Student: Which surface of the target does this antibody Fv cover?

Tutor: The target is a glutaredoxin from Pseudomonadota. The Fv covers its CPYC motif, neighbouring helices and an arginine-bearing loop. All structures and outcomes here are computed, and none has been measured.

Student: The target sequence is MSDITLYTSSTCPYCHAAKSLLTQRGLGFTEIDVSTNPAARAEAQARSQRRTVPQIFAGEQHIGGFDDLQAWFAKQG
The starting Fv is VH: EVQLVESGGGVVQPGGSLRLSCAASGFDIYYYFIHWVRQAPGKGLEWVSVIMGLGNIIYYADSVKGRFSISRDDSKNSLYLQMNSLRTEDTALYYCAKVNHEIDIEDGKIIYAMDVWGQGTTVTVSS VL: QSVLTQPPSASGTPGQRVTISCSGSSSKFASEYVNWYQQLPGTAPKLLIYSNDERPSGVPDRFSGSKSGTSASLAISGLQSEDEADYYCAALENSYTAVFGGGTKLTVL

Modelled complex:
């Protein structure tokens, strides 16, 4: 089982959606809040090559944003 | 594949009611902002209403407040627009649209785009 | 409050560059991202540009967007007959709602 990591920011509706979906599916996750943390913002951008949150990882695999998380679950059945 | 399909349009007299449906596939509507947007014949796009199940978010345009209500049925992955006290100016093609809503890491600005649209359902309010 | 103003029409000949403006009546618009939607005759709107200048996958690079202050612009280079459509700018009205411009009918002569 791969560890799930989320990069999030405060008051981000689809960040909350991602956490809610993961919890509903029984998956644990580590949340990294980028709102007031420049190092976390730099890490999120470097790992994802994206400028936005949410960004979701399963281990080293970049799942993507919330749309990609929905698609990722759909592929798993 | 991600799709939205509207239905329930028709012809009604002023003061009548209609219930529109928006059926989603390829994603769970509970987690998304979904909008109703309408377009009167020969006119532009006009925002009508938004719903997101998570957090129970619902808003309406001033032009429809008190007359329209939006709701969802998660078991059917569908949302509805109940339109009461219809007026001739409500005549339009009604679309539902899914939103991509993200936050820019650097400046915190909201990125907000209606990235999937249905084909629309026609409402005609005529005497 | 939020009114997005577009010219009602624009035109060009094949191969030309055409721009469509979008201006906001509110100073809030200066800090908002602008989206552009293309509506081909008889079809649903399609997202063409988001976040002022980003193209979704499948949108040709001859479509570009820009924004400066309370004014945004859609540019179409190398104009083609299939670009004949209505174009709408849009912005966030508040955290959860949207506003559309009046639309611009582009004619390819």

Tutor: Numbering runs sequentially along each chain. Binder residues carry VH or VL, and the rest are the target's. We compare each mutant with the reference, the best design so far.

Student: Is this binder improved by VH I103F with VL S51K?

Tutor: It appears not; predicted binding worsens sharply. In CDR-H3, VH F103 keeps the isoleucine's packing on C12 and V53 and its backbone hydrogen bond to V53, and adds S9. VL K51, however, puts a positive charge near R51, which serine only grazed. Repulsion is plausible, though the bulkier ring may also cost something.

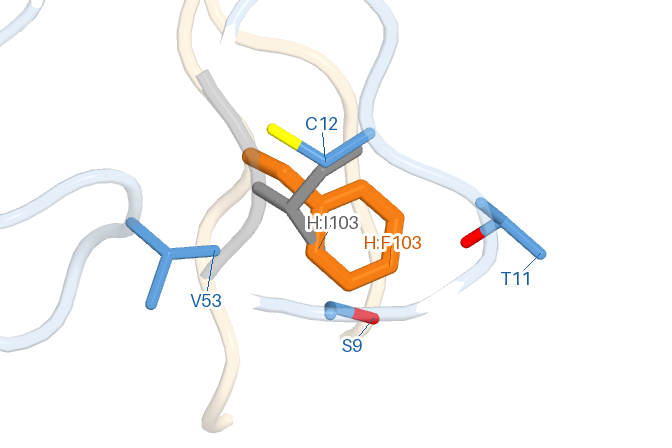
VH I103F beside S9, T11, C12 and V53, with the old side chain gray, the new one orange and target residues blue. Each close-up shows one of several predicted models, with close polar atoms joined by dashes; the description keeps to bonds found in a majority of the models.

Student: Give a verdict on VH E106F with VH I111Y: tighter, looser, or same binding?

Tutor: Tighter, by prediction, so this becomes the reference. VH E106 touched and hydrogen-bonded to Q45, whereas phenylalanine lies against R41, Q45 and R51. VH Y111 rests on T52, which isoleucine hardly reached, though VH I103 loses its packing on V53. Aromatic rings often suit arginine side chains, but either mutation could be responsible.

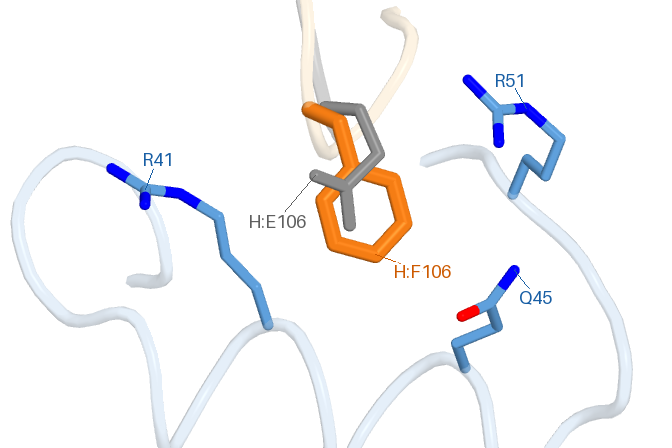
VH E106F with R41, Q45 and R51.

Student: Would VH F106E with VH Y111N be a gain or a loss for binding?

Tutor: A large predicted loss. The rings that met R41, Q45, R51 and T52 are gone, and the model finds no reliable arrangement for the complex, so I can't describe new contacts.

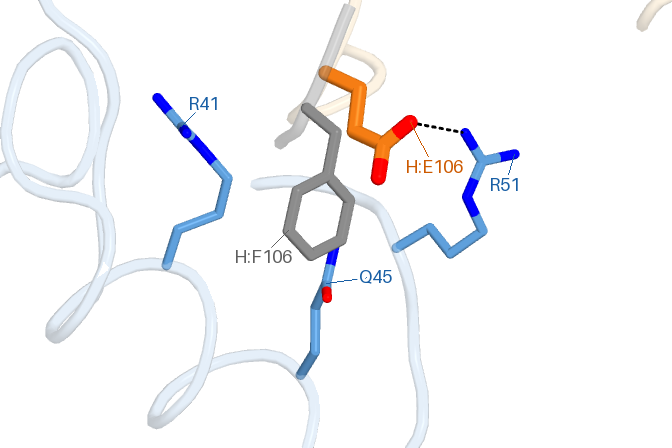
VH F106E with R41, Q45 and R51.

Student: Is VH Y32L with VH H101L a gain-of-affinity pair?

Tutor: Yes, predicted affinity improves, and both join the reference. In CDR-H1, VH L32 keeps Y14 and F66 but gives up the tyrosine's Q70 contact and hydrogen bond to D67. VH L101 keeps Y14 and loses P13. Meanwhile VH N100 meets D67, and VH E102 gains a salt bridge to R50. Perhaps leucines around Y14 let the loops settle better.

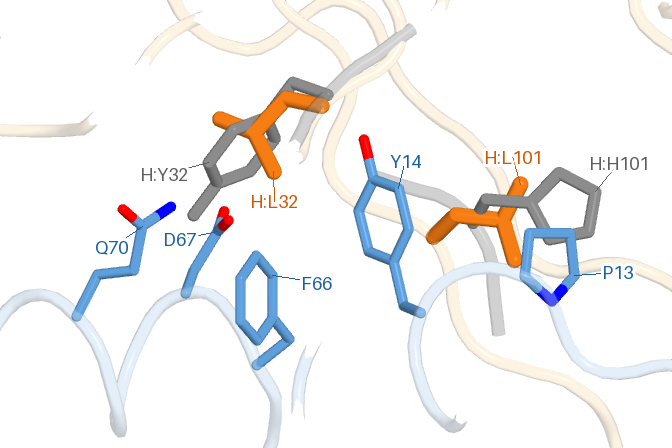
VH Y32L and VH H101L with P13, Y14, F66, D67 and Q70.

Student: So if I introduce VH L32S and VH I105Q, does binding go down?

Tutor: Yes, it is predicted to drop. VH S32 trades packing on Y14 and F66 for a hydrogen bond to Q70. VH Q105 still reaches V34, R41 and R51 and adds a hydrogen bond to the R51 backbone, but loses T52 and V53. The polar bonds apparently don't repay the lost packing.

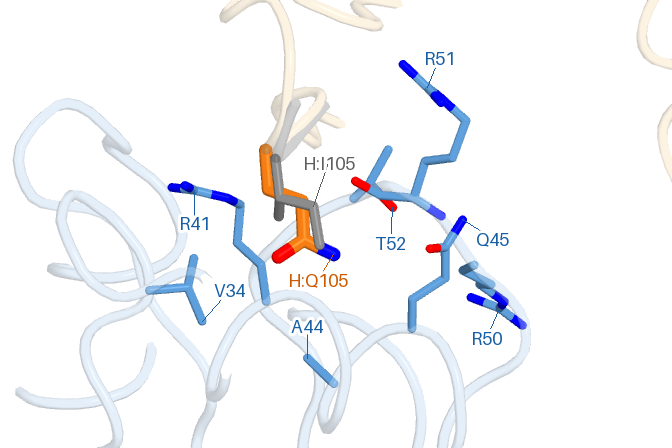
VH I105Q with V34, R41, R51 and T52.

Student: Is complex formation favoured or disfavoured by VH M52S with VH Y111N?

Tutor: Disfavoured, in the model. The CDR-H2 methionine lay on P13 and Y14, while serine makes no lasting contact, and nearby VH L54 loses H16 and A17. VH N111 only brushes T52. Shortening both side chains probably leaves too much surface uncovered.

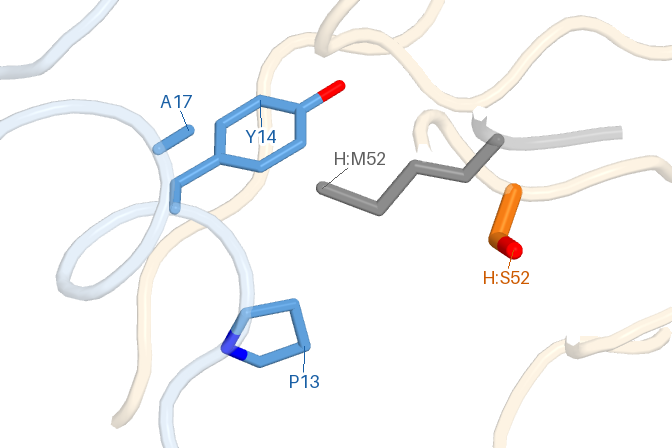
VH M52S with P13, Y14 and A17.

Student: Is the binder improved by VH Y31F with VH I103F?

Tutor: It appears not; computed binding worsens. VH F31 still covers A17, S20, L21 and F66, but lacks the hydroxyl that bonded to Q24. VH F103 adds packing on V53. The missing bond may matter, although both mutants carrying VH F103 have fared poorly, so that ring is also suspect.

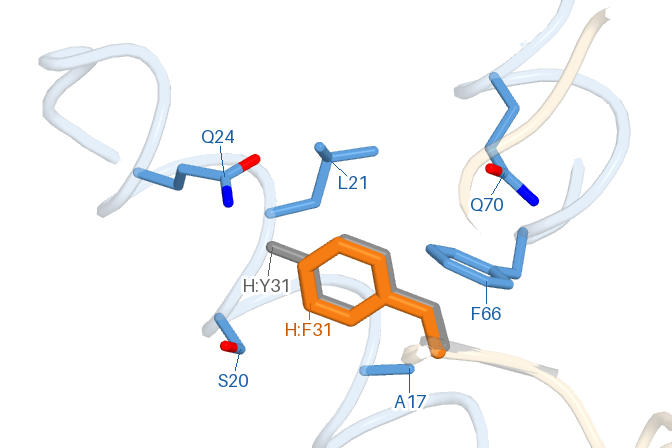
VH Y31F with A17, S20, L21, Q24 and F66.

Student: What about VH V99D with VH E102Q: tighter, looser, or the same?

Tutor: Much looser, by prediction. VH Q102 keeps the hydrogen bond to T52 but, being neutral, loses the R50 salt bridge. VH D99 preserves the backbone bond to Y14, while VH I105 slips off V34 and V53. Removing one charge and adding another may unsettle CDR-H3.

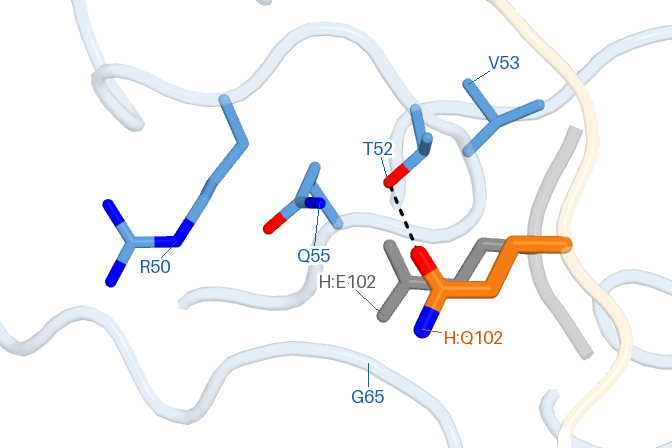
VH E102Q with R50, T52 and V53.

Student: Would VH A113P with VL A98V be a gain or a loss?

Tutor: A predicted gain, giving a new reference. Neither position touches the target consistently, before or after, though VH L101 now reaches P13. Direct contacts don't explain this. Proline might stiffen CDR-H3, or valine might support the loops from CDR-L3.

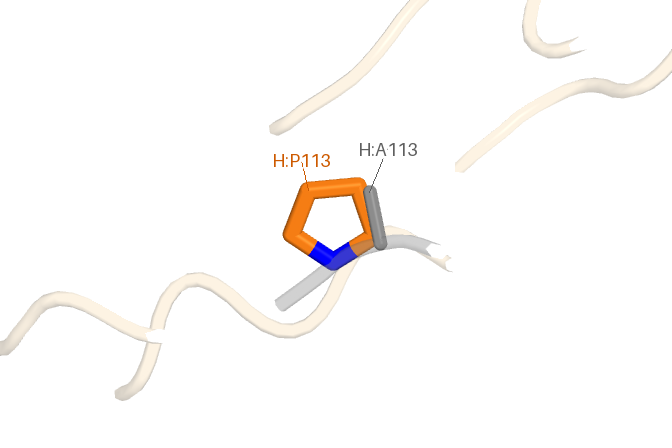
VH A113P, with no target residue close enough to draw.

Student: Do VH F106V and VL Y96R together raise affinity?

Tutor: No, they greatly reduce predicted affinity. VH V106 holds only R51, losing R41 and Q45. VL Y96 lay against P13, and arginine finds no stable partner. Both mutations remove an aromatic surface, and either could account for the loss.

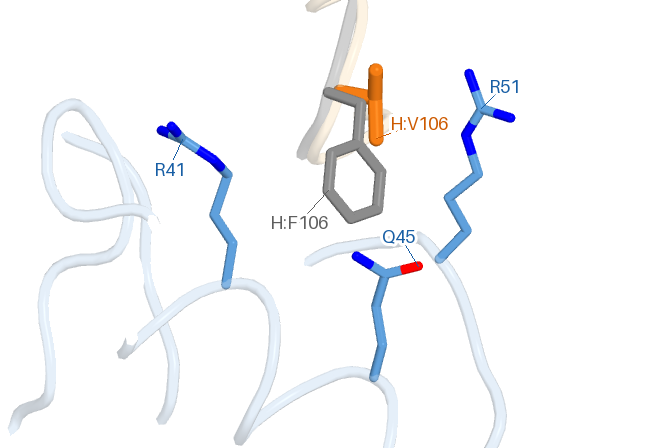
VH F106V with R41, Q45 and R51.

Student: If I introduce VH N100L and VL Y96L, does binding go down?

Tutor: Yes, it drops steeply in the prediction. VH L100 scarcely meets D67, an acid probably better suited to asparagine. VL L96 loses the tyrosine's P13 contact, VH M52 also leaves P13, and VH L54 leaves H16. That again suggests a role for VL Y96, without isolating it.

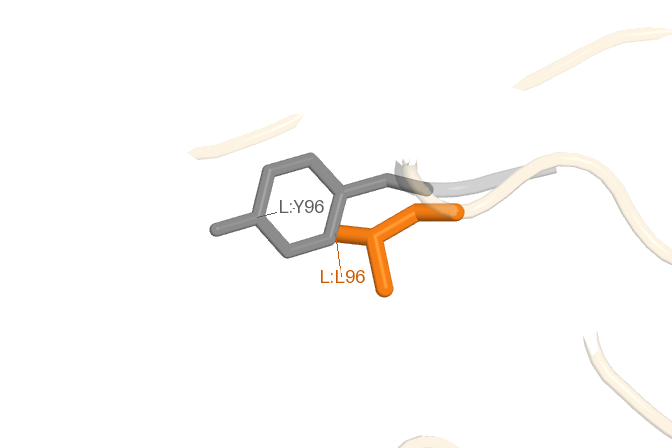
VL Y96L, with the old binder laid onto the new pose and no target residue close enough to draw.

Student: Is the complex favoured or disfavoured by VH Y31D with VH V99I?

Tutor: Strongly disfavoured, as modelled. VH D31 retains only F66, losing A17, S20, L21 and the Q24 bond, while VH I99 keeps the backbone bond to Y14. VH D28 also loses its bond to Q70, and VH E102 ends up near the like-charged D68. A short acid seems a poor cover for this largely nonpolar helical patch.

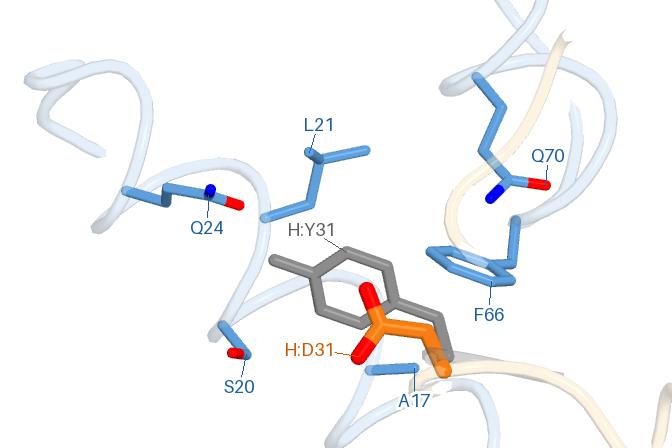
VH Y31D with A17, S20, L21, Q24 and F66.

Student: Is the binder improved by VH L101V with VH D104G?

Tutor: It appears not; predicted binding is far weaker. VH V101 keeps Y14 but loses P13. VH G104 gives up the aspartate's packing and salt bridge with R51, and VH I105 loses V34 and V53. VL E54 pairs with R51 instead, apparently without making up the difference. Glycine may also loosen the loop.

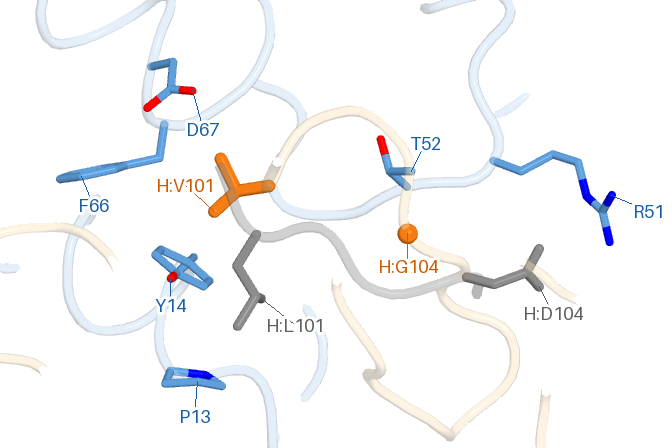
VH L101V and VH D104G with P13, Y14, R51 and T52.

Student: And your verdict on VH D104E with VH I105T?

Tutor: Far looser, by prediction, with no trustworthy pose to inspect. In the reference, VH D104 pairs with R51 and VH I105 nestles among V34, R41, R51, T52 and V53. Keeping the negative charge isn't enough here; the longer acid or the smaller, polar threonine may spoil the fit.

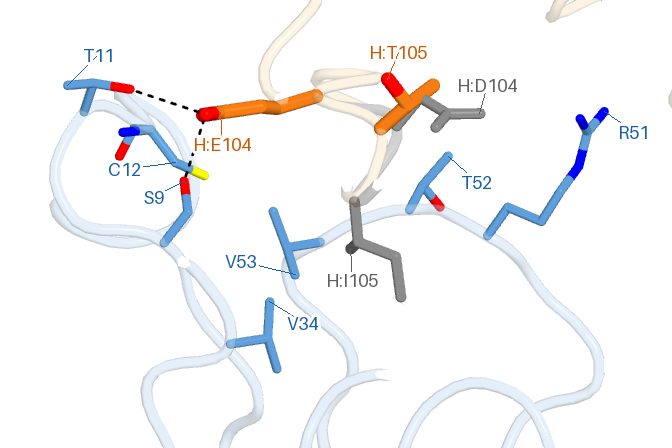
VH D104E and VH I105T with V34, R51, T52 and V53.

Student: Would VH L32M with VH Y111S be a gain or a loss?

Tutor: Neither one; predicted binding is about the same, and the reference stays. VH M32 covers Y14 and F66 as leucine does, while VH S111 loses T52. That contact therefore looks dispensable, unless methionine compensates for it.

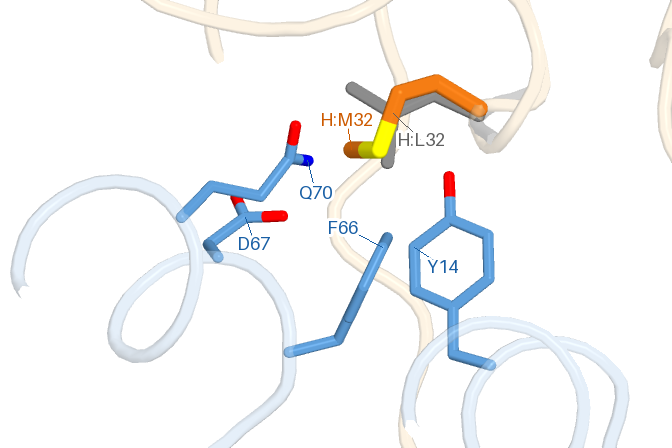
VH L32M with Y14, F66, D67 and Q70.

Student: Is VH F33Y with VH Y111N a gain-of-affinity pair?

Tutor: No, it reduces expected affinity. VH Y33 keeps the packing on P13 and Y14 and the backbone bond to Y14, but VH M52 loses P13, and VH N111 loses T52. Since serine seems tolerated at VH 111, the added hydroxyl may be disturbing the packing, though every mutant with VH N111 has also done worse.

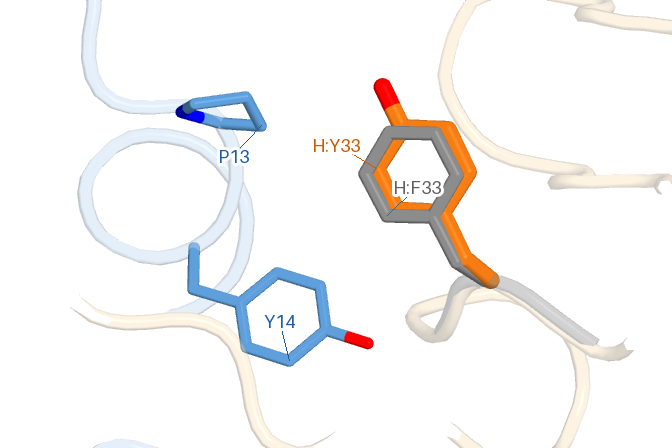
VH F33Y with P13 and Y14.

Student: If I introduce VH K98R and VH L101G, does binding go down?

Tutor: Yes, predicted binding falls sharply, and the model can't place the binder with confidence. VH K98 formed a salt bridge with D67, and VH L101 covered P13 and Y14. Arginine keeps the charge whereas glycine removes the side chain, so I suspect the glycine more.

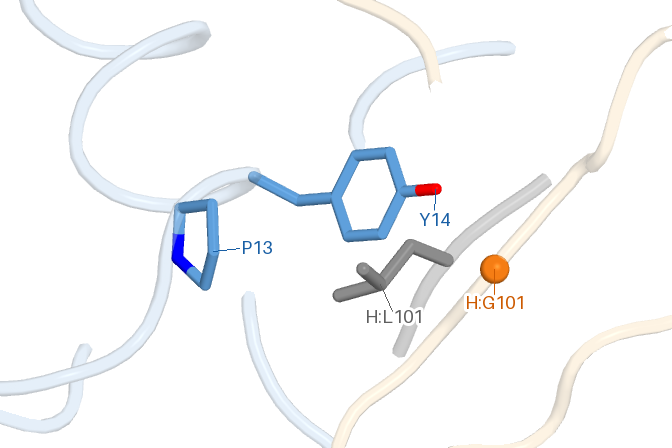
VH L101G with P13 and Y14.

Student: Which design comes out best overall?

Tutor: The one carrying VH Y32L, H101L, E106F, I111Y and A113P, plus VL A98V. It is predicted to bind far better than the start, with a confidently modelled interface.
Its sequence is VH: EVQLVESGGGVVQPGGSLRLSCAASGFDIYYLFIHWVRQAPGKGLEWVSVIMGLGNIIYYADSVKGRFSISRDDSKNSLYLQMNSLRTEDTALYYCAKVNLEIDIFDGKIYYPMDVWGQGTTVTVSS VL: QSVLTQPPSASGTPGQRVTISCSGSSSKFASEYVNWYQQLPGTAPKLLIYSNDERPSGVPDRFSGSKSGTSASLAISGLQSEDEADYYCAALENSYTVVFGGGTKLTVL

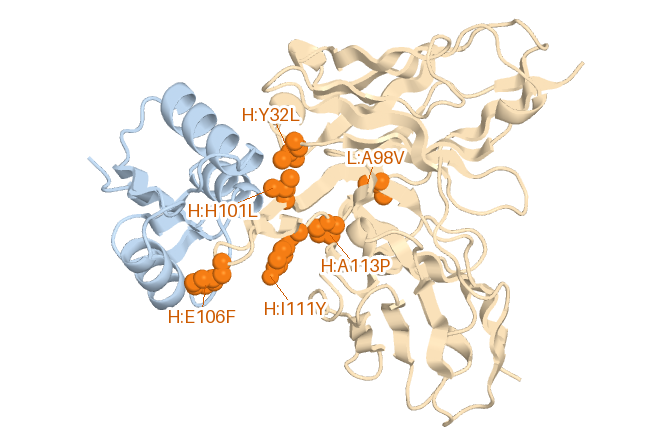
The final complex, with the target pale blue, the binder pale orange and side chains that differ from the start as orange spheres.

Student: So what does this target want from a binder?

Tutor: The mutations come in pairs, so individual roles are inferred. The predictions favour nonpolar cover around P13 and Y14, from VH F33, M52 and L101 and VL Y96, with leucine or methionine at VH 32 reaching F66. VH Y31 suits the helix from A17 to Q24, offering both a ring and a hydroxyl.

Along the arginine-bearing loop, they favour acids at VH 102 and 104 for R50 and R51, isoleucines at VH 103 and 105 with backbone bonds to V53 and R51, and an aromatic ring at VH 106 against R41, Q45 and R51. VH K98 and N100 provide polar partners for D67, while VH 111 seems less demanding.

They argue against shrinking the main packing residues or making them polar, removing those acids, putting glycine at VH 101 or 104, and bringing positive charge near R51.